The binder covers a surface of a DUF2190 family protein made mostly of two loops and the strands beside them. One loop is rich in threonine and serine, while the other carries a pair of aspartates, an isoleucine, two glycines and a proline. The binder is a 124-residue nanobody.

Target sequence: MAAPNIVNVATITAKTDTLKLTGTSAVALLSNAASSGKVLKVNSLVVANIDGTSAATITVGIYPQDDIGGTPVLLASTISVPADASLVVIDKNMGLYLEEDTSIGVTASAADDLACTITYEELS

Starting binder sequence: AVQLQASGGGFVQPGGSLRLSCAASGFTFSFHAMGWFRQAPGKEREFVSYIDGEQGTTYYEDSVKGRFTISRDNSKNTVYLQMNSLRAEDTATYYCAALVAGADYEDESYYGYWGQGTQVTVSS

Structure prediction before any mutation:
């Protein structure tokens, strides 16, 4: 299945997903499966520190396989999110697309402190 | 491609010990939490133990606490399971797995990569 031509797509589905980071290992925030027939246009990624007392860091990587396989290229590495603050890691002007068989992975420095909100469009 | 190769199984008498190894490739091993699961004949696969990637936090299924120890060597891309005081009910195929999503380390559906398994048989 081939990825769509992004200027003549049949379907655009807007999505917002959230993920509370309850561990400190990398986890997939957004995966585009191999042979999905889709491109994911990422509009925003916001990371909020919901712990009122301690800063925590966020690492965001673009993985060359779905489900955080392979060796990522890091978009953000151990960037501090102060207590009760939020950080915009991806905004719409960045023009970030996830093609088939790629993923975005996130890693927090502390369990239960950080929550991610990602907005994107599935183009097919 | 992500690969996990489990080894170290065998026959052992009750009260004996075995050390399982799981060699990993195809991903940034230190970022990923790893788990061990086991499946006895005629039973569903069940959680055994978990180790976080960077902080090294460990969890164990209740029946193996105090007898089994999970560890990892990130320089060798290998996770281990030291099994002491083995019992007949520990007889199973043991699988290593890499976490890719979610935070419920006991839920096998959050593990995206699996080894082929290694047989452990505890019999007098």
């Amino acid at each position: 299945m081939a990825a769509p031509n992004i200027v003549n797509v049949a379907t655009i589905t807007a999505k917002t997903d959230t993920l509370k980071l309850t561990g400190t290992s990398a986890v997939a925030l957004l995966s585009n499966a191999a042979s999905s027939g889709k491109v994911l246009k990422v509009n925003s990624l916001v990371v909020a520190n919901i712990d009122g007392t301690s800063a925590a860091t966020i690492t965001v990587g673009i993985y060359p396989q779905d489900d955080i396989g392979g060796t990522p290229v890091l978009l953000a590495s151990t960037i501090s999110v102060p207590a009760d603050a939020s950080l915009v890691v991806i905004d719409k002007n960045m023009g970030l697309y996830l093609e088939e068989d790629t993923s975005i992975g996130v890693t927090a420095s502390a369990a239960d402190d950080l929550a991610c909100t990602i907005t994107y469009e599935e183009l097919s | 491609a992500v690969q996990l190769q489990a080894s170290g199984g065998g026959f052992v008498q009750p009260g004996g010990s075995l050390r399982l190894s799981c060699a990993a490739s195809g991903f940034t091993f230190s970022f990923h939490a790893m788990g061990w699961f086991r499946q006895a004949p005629g039973k569903e696969r069940e959680f055994v133990s978990y180790i976080d990637g960077e902080q090294g936090t460990t969890y164990y299924e209740d029946s193996v606490k105090g007898r089994f120890t999970i560890s990892r060597d990130n320089s060798k891309n290998t996770v281990y399971l030291q099994m002491n005081s083995l019992r007949a009910e520990d007889t199973a195929t043991y699988y290593c797995a890499a976490l890719v999503a979610g935070a419920d380390y006991e839920d096998e559906s959050y593990y995206g990569y699996w080894g082929q398994g290694t047989q452990v048989t505890v019999s007098s």

All structures and outcomes here are computed from predicted models of the interface, not measured. Numbering is sequential along each chain and follows no antibody scheme.

At the start, the binder's CDR2 sits on target Thr24 and Ser25. CDR1 and CDR3 each reach both that region and the second loop, around target Asp66 to Pro72.

## Design 1: positions 55 and 113

The mutations are glutamine 55 to tyrosine and tyrosine 113 to threonine. Gln55, in CDR2, lies against target Thr24 and hydrogen-bonds to the backbone of Ser109. Tyr113, in CDR3, rests on target Asp67 and bonds to the backbone of Asp66 and Asp67.

In this binder, the pair sharply reduces predicted binding, so the starting design stays. The variant cannot be placed reliably on the target, and neither mutation can be blamed alone.

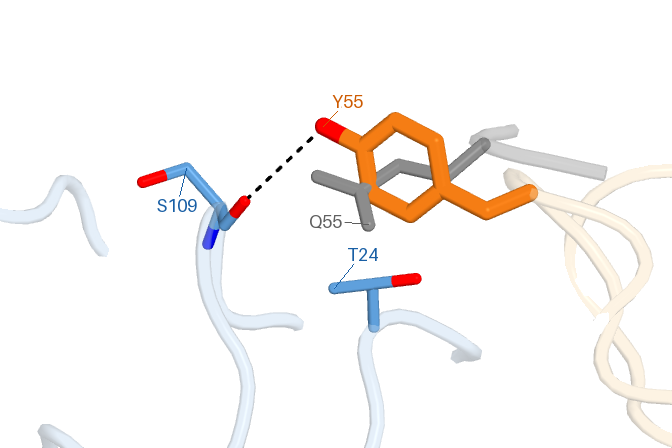
Glutamine 55 to tyrosine, with the old side chain gray, the new one orange, and target Thr24 and Ser109 blue. These views use one predicted model apiece and draw its polar contacts as dashes; only those that persist from model to model count as bonds in the text.

## Design 2: positions 31 and 100

This design takes phenylalanine 31 to asparagine in CDR1 and valine 100 to lysine in CDR3. Phe31 touches target Pro72, and Val100 touches target Asp67 and Ile68. Their backbones pair with target Ala26 and Ala28, respectively.

The modelled hold on the target is far looser, and both mutations are dropped. No dependable pose emerges. Losing nonpolar packing is a plausible cause, though the two effects cannot be separated.

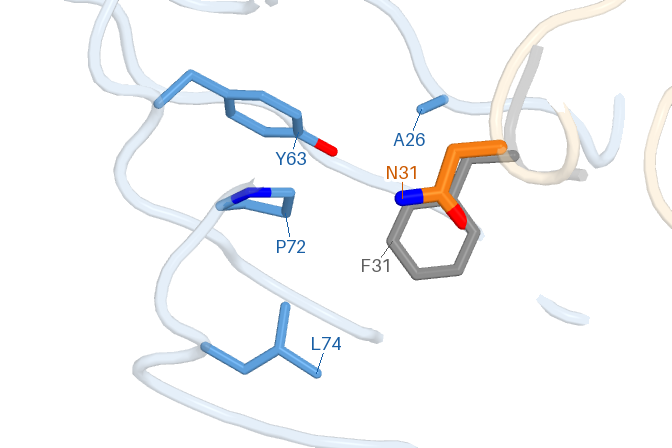
Phenylalanine 31 to asparagine, laid onto the earlier pose, near target Ala26, Tyr63, Pro72 and Leu74.

## Design 3: position 28

The mutation is threonine 28 to tyrosine, in CDR1. The threonine only grazes target Gly70, Thr71 and Pro72.

The binder with Tyr28 is predicted to outbind the starting design by a wide margin and becomes the best design so far. Tyr28 lies against target Thr71 and Pro72, and its backbone pairs with that of Gly70. Binder Phe31 also gains packing against target Ala26. Aromatic rings sit well on proline, which probably helps seat CDR1.

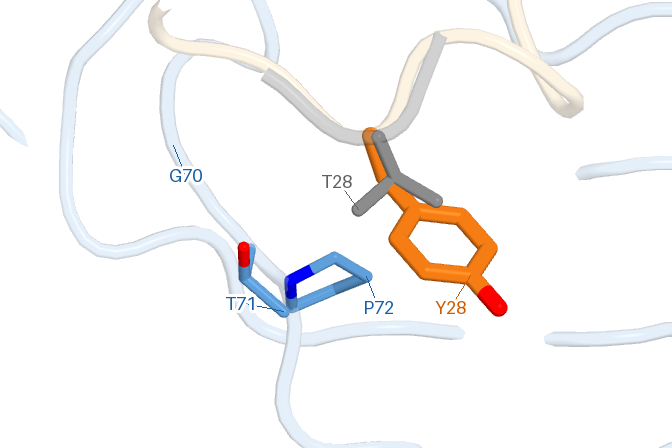
Threonine 28 to tyrosine, beside target Gly70, Thr71 and Pro72.

## Design 4: position 52

Here the mutation is aspartate 52 to lysine, in CDR2. Asp52 sits against target Thr24 and hydrogen-bonds to Thr24, Ser25 and the Ser25 backbone.

Relative to the best design so far, lysine greatly weakens the computed association and is not kept. The model finds no trustworthy placement. A carboxylate accepts hydrogen bonds from hydroxyls and backbone amides, whereas charged lysine can only donate, so it probably cannot serve this loop in the same way.

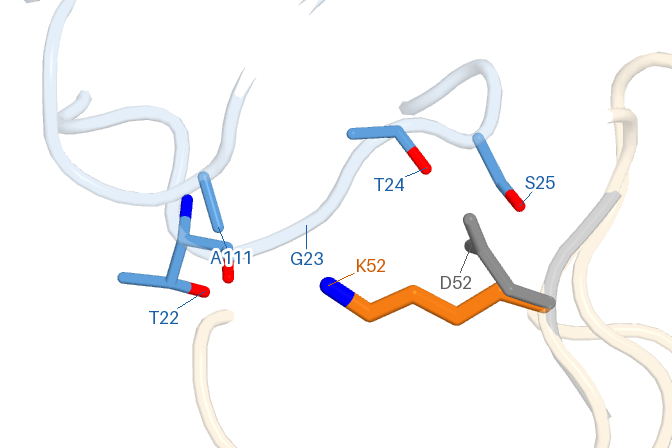
Aspartate 52 to lysine, laid onto the earlier pose, near target Thr22, Gly23, Thr24 and Ser25.

## Design 5: positions 50 and 100

This design combines tyrosine 50 to valine with valine 100 to alanine. Tyr50, in CDR2, just brushes target Ser25, while Val100 contacts target Asp67 and Ile68.

Predicted binding shows a loss relative to the best design so far, and neither mutation carries forward. Val50 makes no consistent contact. Ala100 keeps the backbone bond to target Ala28 and the contact with Asp67, but no longer reaches Ile68. Either shortened side chain could account for the loss.

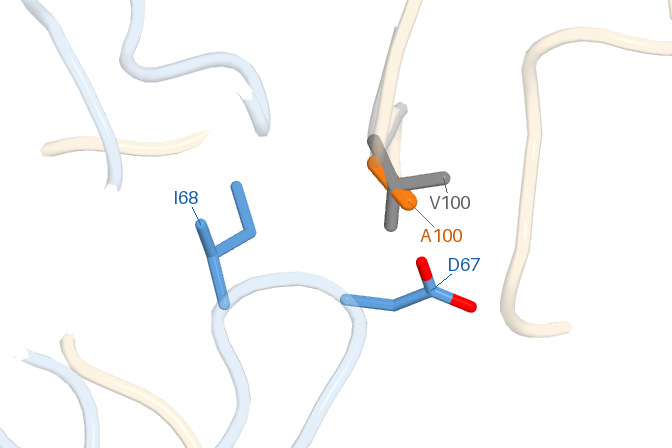
Valine 100 to alanine, beside target Asp67 and Ile68.

## Design 6: position 52

The mutation is aspartate 52 to phenylalanine, replacing the side chain that hydrogen-bonds to target Thr24 and Ser25.

This variant is modelled to bind far worse, so aspartate stays. The ring rests against both target residues but bonds to neither, and binder Gly53 loses its backbone hydrogen bond to target Ser25. Packing alone seems a poor substitute for the polar network.

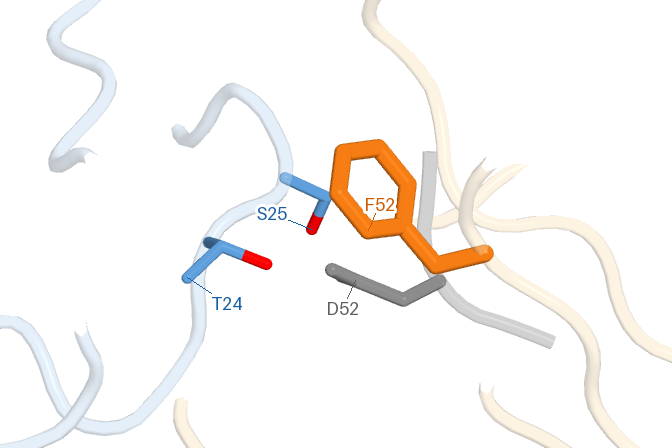
Aspartate 52 to phenylalanine, beside target Thr24 and Ser25.

## Design 7: positions 28 and 32

Both mutations fall in CDR1: tyrosine 28 to serine and histidine 32 to tyrosine. Tyr28 covers target Thr71 and Pro72, while His32 touches target Ile68 and hydrogen-bonds to its backbone.

Together they reduce predicted binding severely and are discarded. There is no reliable pose to inspect. Losing the ring at 28, enlarging the one at 32, or both could be responsible.

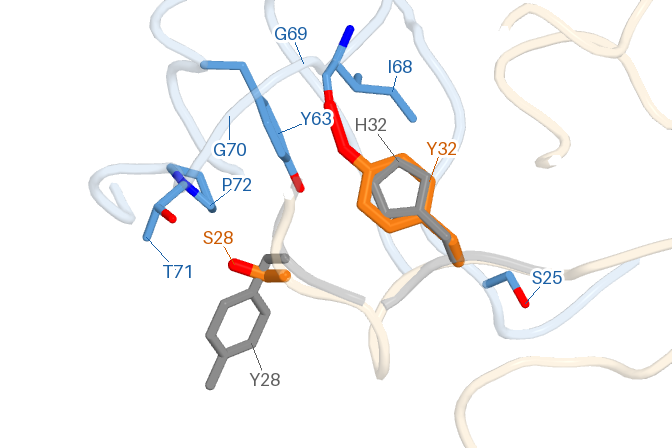
Tyrosine 28 to serine and histidine 32 to tyrosine, with target Ser25, Tyr63 and Ile68 through Pro72.

## Design 8: position 28

This design takes tyrosine 28 to asparagine alone. The tyrosine contacts target Thr71 and Pro72 and shares a backbone bond with Gly70.

The expected grip on the target is much looser, and tyrosine is retained. The binder has no well-defined placement. A small polar amide presumably cannot supply the broad face that the ring offers the proline.

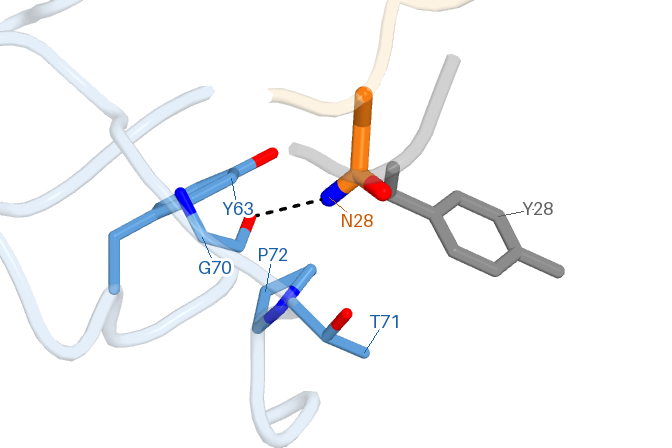
Tyrosine 28 to asparagine, near target Tyr63, Gly70, Thr71 and Pro72.

## Design 9: position 26

The mutation is glycine 26 to serine, in CDR1. Gly26 makes a backbone-to-backbone hydrogen bond with target Gly70.

The binder with Ser26 is predicted to fall far short of the best design so far, so glycine stays. Without a convincing pose, contacts cannot explain the result. The loop may need a backbone conformation that glycine adopts more easily.

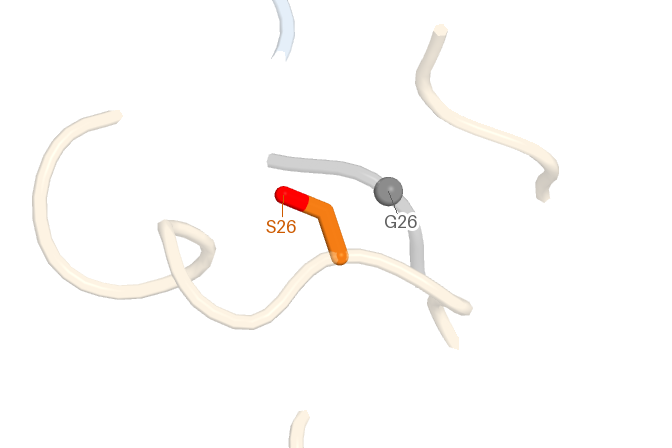
Glycine 26 to serine, laid onto the earlier pose, with no target residue close enough to draw.

## Design 10: position 28

Tyrosine 28 to leucine puts a branched aliphatic side chain in place of the ring lying on target Thr71 and Pro72.

Compared with the best design so far, leucine weakens the modelled association greatly and is set aside. The placement is uncertain, but the outcome suggests that hydrophobicity alone is not enough and that the flat ring matters. The contacts do not explain why the original threonine supports a defined pose when leucine and asparagine do not.

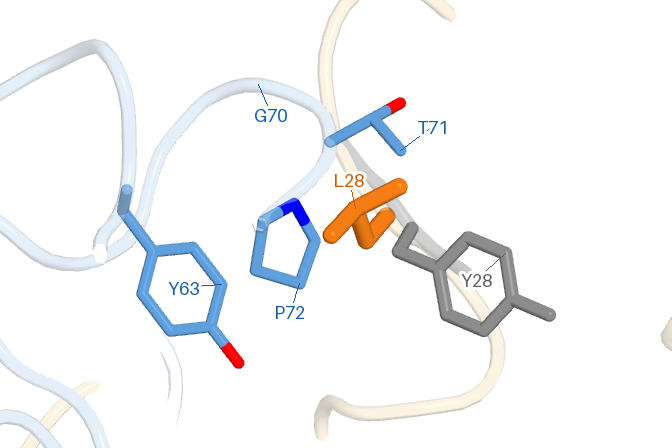
Tyrosine 28 to leucine, laid onto the earlier pose, near target Tyr63, Gly70, Thr71 and Pro72.

## Design 11: position 52

Aspartate 52 to histidine exchanges the carboxylate bonded to target Thr24 and Ser25 for an imidazole.

The result is a large loss in computed binding, and the best design so far stands. His52 only skims target Gly23, Thr24 and Ser25. Histidine can form hydrogen bonds, but it apparently cannot reproduce those of two charged oxygens.

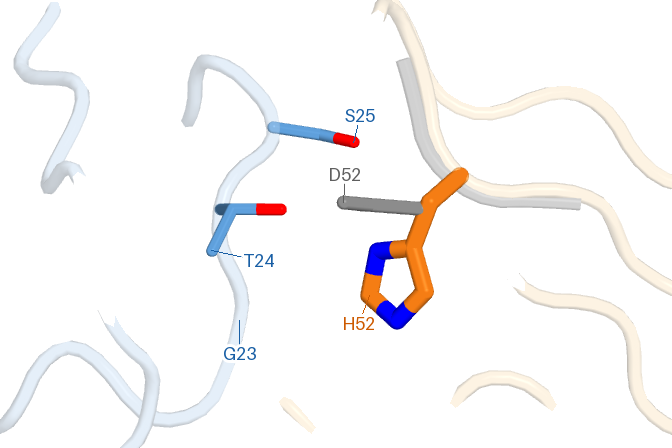
Aspartate 52 to histidine, beside target Gly23, Thr24 and Ser25.

## Design 12: positions 33 and 101

The mutations are alanine 33 to leucine in CDR1 and alanine 101 to arginine in CDR3. In the best design so far, these alanines make only glancing contact with target Ser25 and Val27, respectively.

This variant is predicted to bind better, and both mutations carry forward alongside Tyr28. Arg101 forms a salt bridge with target Asp67, and the Leu33 backbone hydrogen-bonds to target Ser25. Binder Tyr105 also settles against target Gly23, bonding to its backbone and to Thr22. The charge pairing is an attractive explanation, but neither mutation is tested alone.

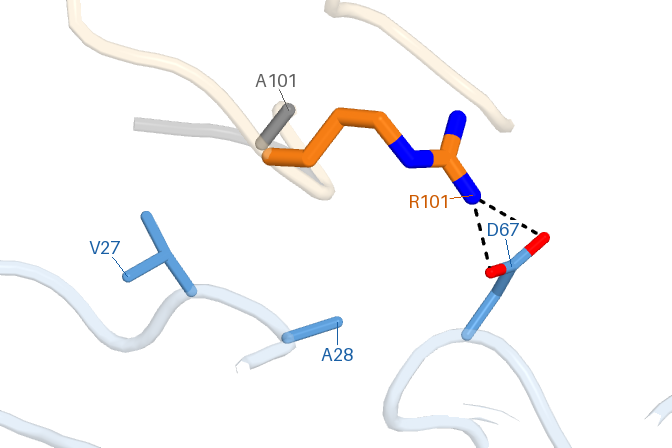
Alanine 101 to arginine, with target Val27, Ala28 and Asp67.

## Design 13: position 52

Aspartate 52 to glutamate adds a methylene to the side chain that bonds to target Thr24 and Ser25.

In this binder, glutamate boosts predicted binding and joins the best design so far. Glu52 keeps the hydrogen bonds that aspartate makes, adds one to the backbone of target Thr24, and extends its packing to Gly23. Binder Tyr105 now also leans on target Thr22. Given the results for lysine, phenylalanine and histidine, the carboxylate seems to be what matters, and the longer reach probably fits it more fully to the loop.

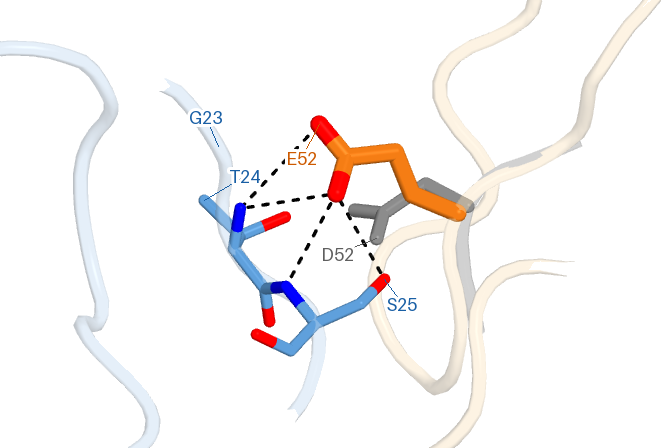
Aspartate 52 to glutamate, beside target Gly23, Thr24 and Ser25.

## Design 14: position 55

The mutation is glutamine 55 to valine. Gln55 touches target Thr24 and hydrogen-bonds to the Ser109 backbone.

The modelled hold is neither appreciably tighter nor looser, and glutamine stays. Val55 still touches target Thr24 but lacks the bond to Ser109, which suggests that this bond contributes little.

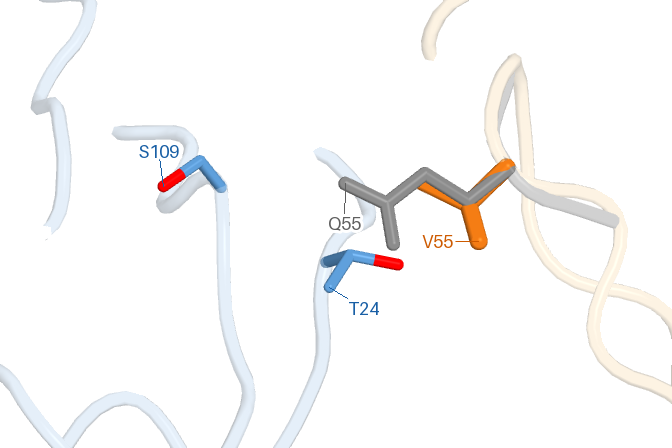
Glutamine 55 to valine, near target Thr24 and Ser109.

## Design 15: position 55

Glutamine 55 to serine shortens the side chain that reaches target Thr24 and Ser109 while keeping it polar.

The binder with Ser55 roughly matches the best design so far in predicted binding, so glutamine again stays. Serine trades the old contacts for a hydrogen bond to target Thr24. This tolerance hints that the loss in design 1 comes from position 113, although a bulky tyrosine at 55 is never tested alone.

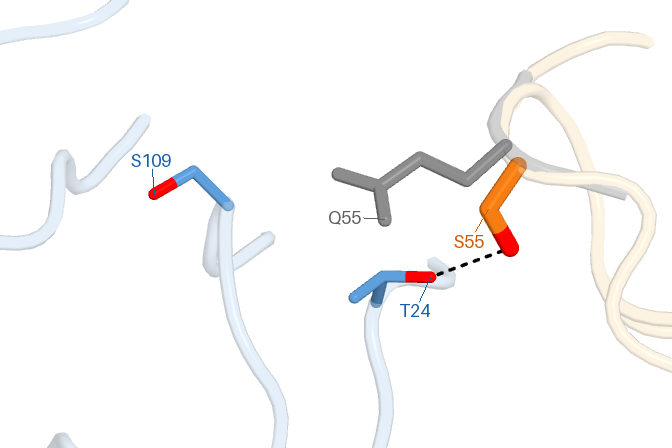
Glutamine 55 to serine, near target Thr24 and Ser109.

## What this target wants from a binder

The best overall is design 13, which differs from the start by Tyr28, Leu33, Glu52 and Arg101. Its interface is modelled with confidence, and its predicted binding is far better than that of the start.

Final binder sequence: AVQLQASGGGFVQPGGSLRLSCAASGFYFSFHLMGWFRQAPGKEREFVSYIEGEQGTTYYEDSVKGRFTISRDNSKNTVYLQMNSLRAEDTATYYCAALVRGADYEDESYYGYWGQGTQVTVSS

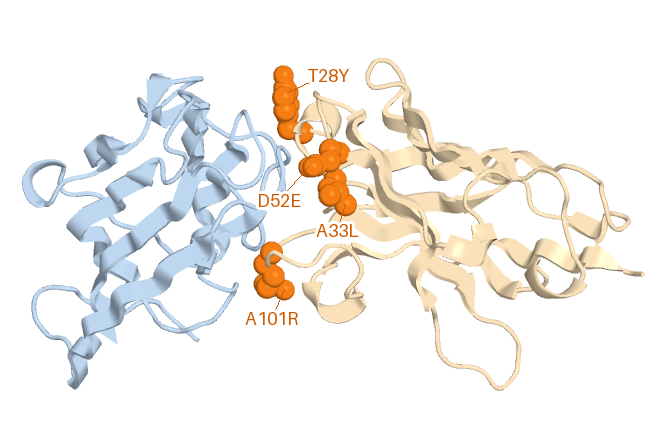
The final complex, with the target pale blue, the binder pale orange and the side chains that differ from the start as orange spheres.

The predictions favor an anchor on each target loop: a tyrosine ring at binder position 28 against target Thr71 and Pro72, and a carboxylate at binder position 52, preferably glutamate, bonded to target Thr24 and Ser25. They also favor Leu33 and Arg101 as a pair, with the positive charge facing target Asp67.

Around these, the predictions support keeping binder Gly26 and, less certainly because they change only in pairs, Phe31, His32, Tyr50, Val100 and Tyr113. Position 55 accepts glutamine, valine or serine about equally. The clearest choices to avoid in these models are lysine, phenylalanine or histidine at 52, asparagine or leucine at 28, and serine at 26.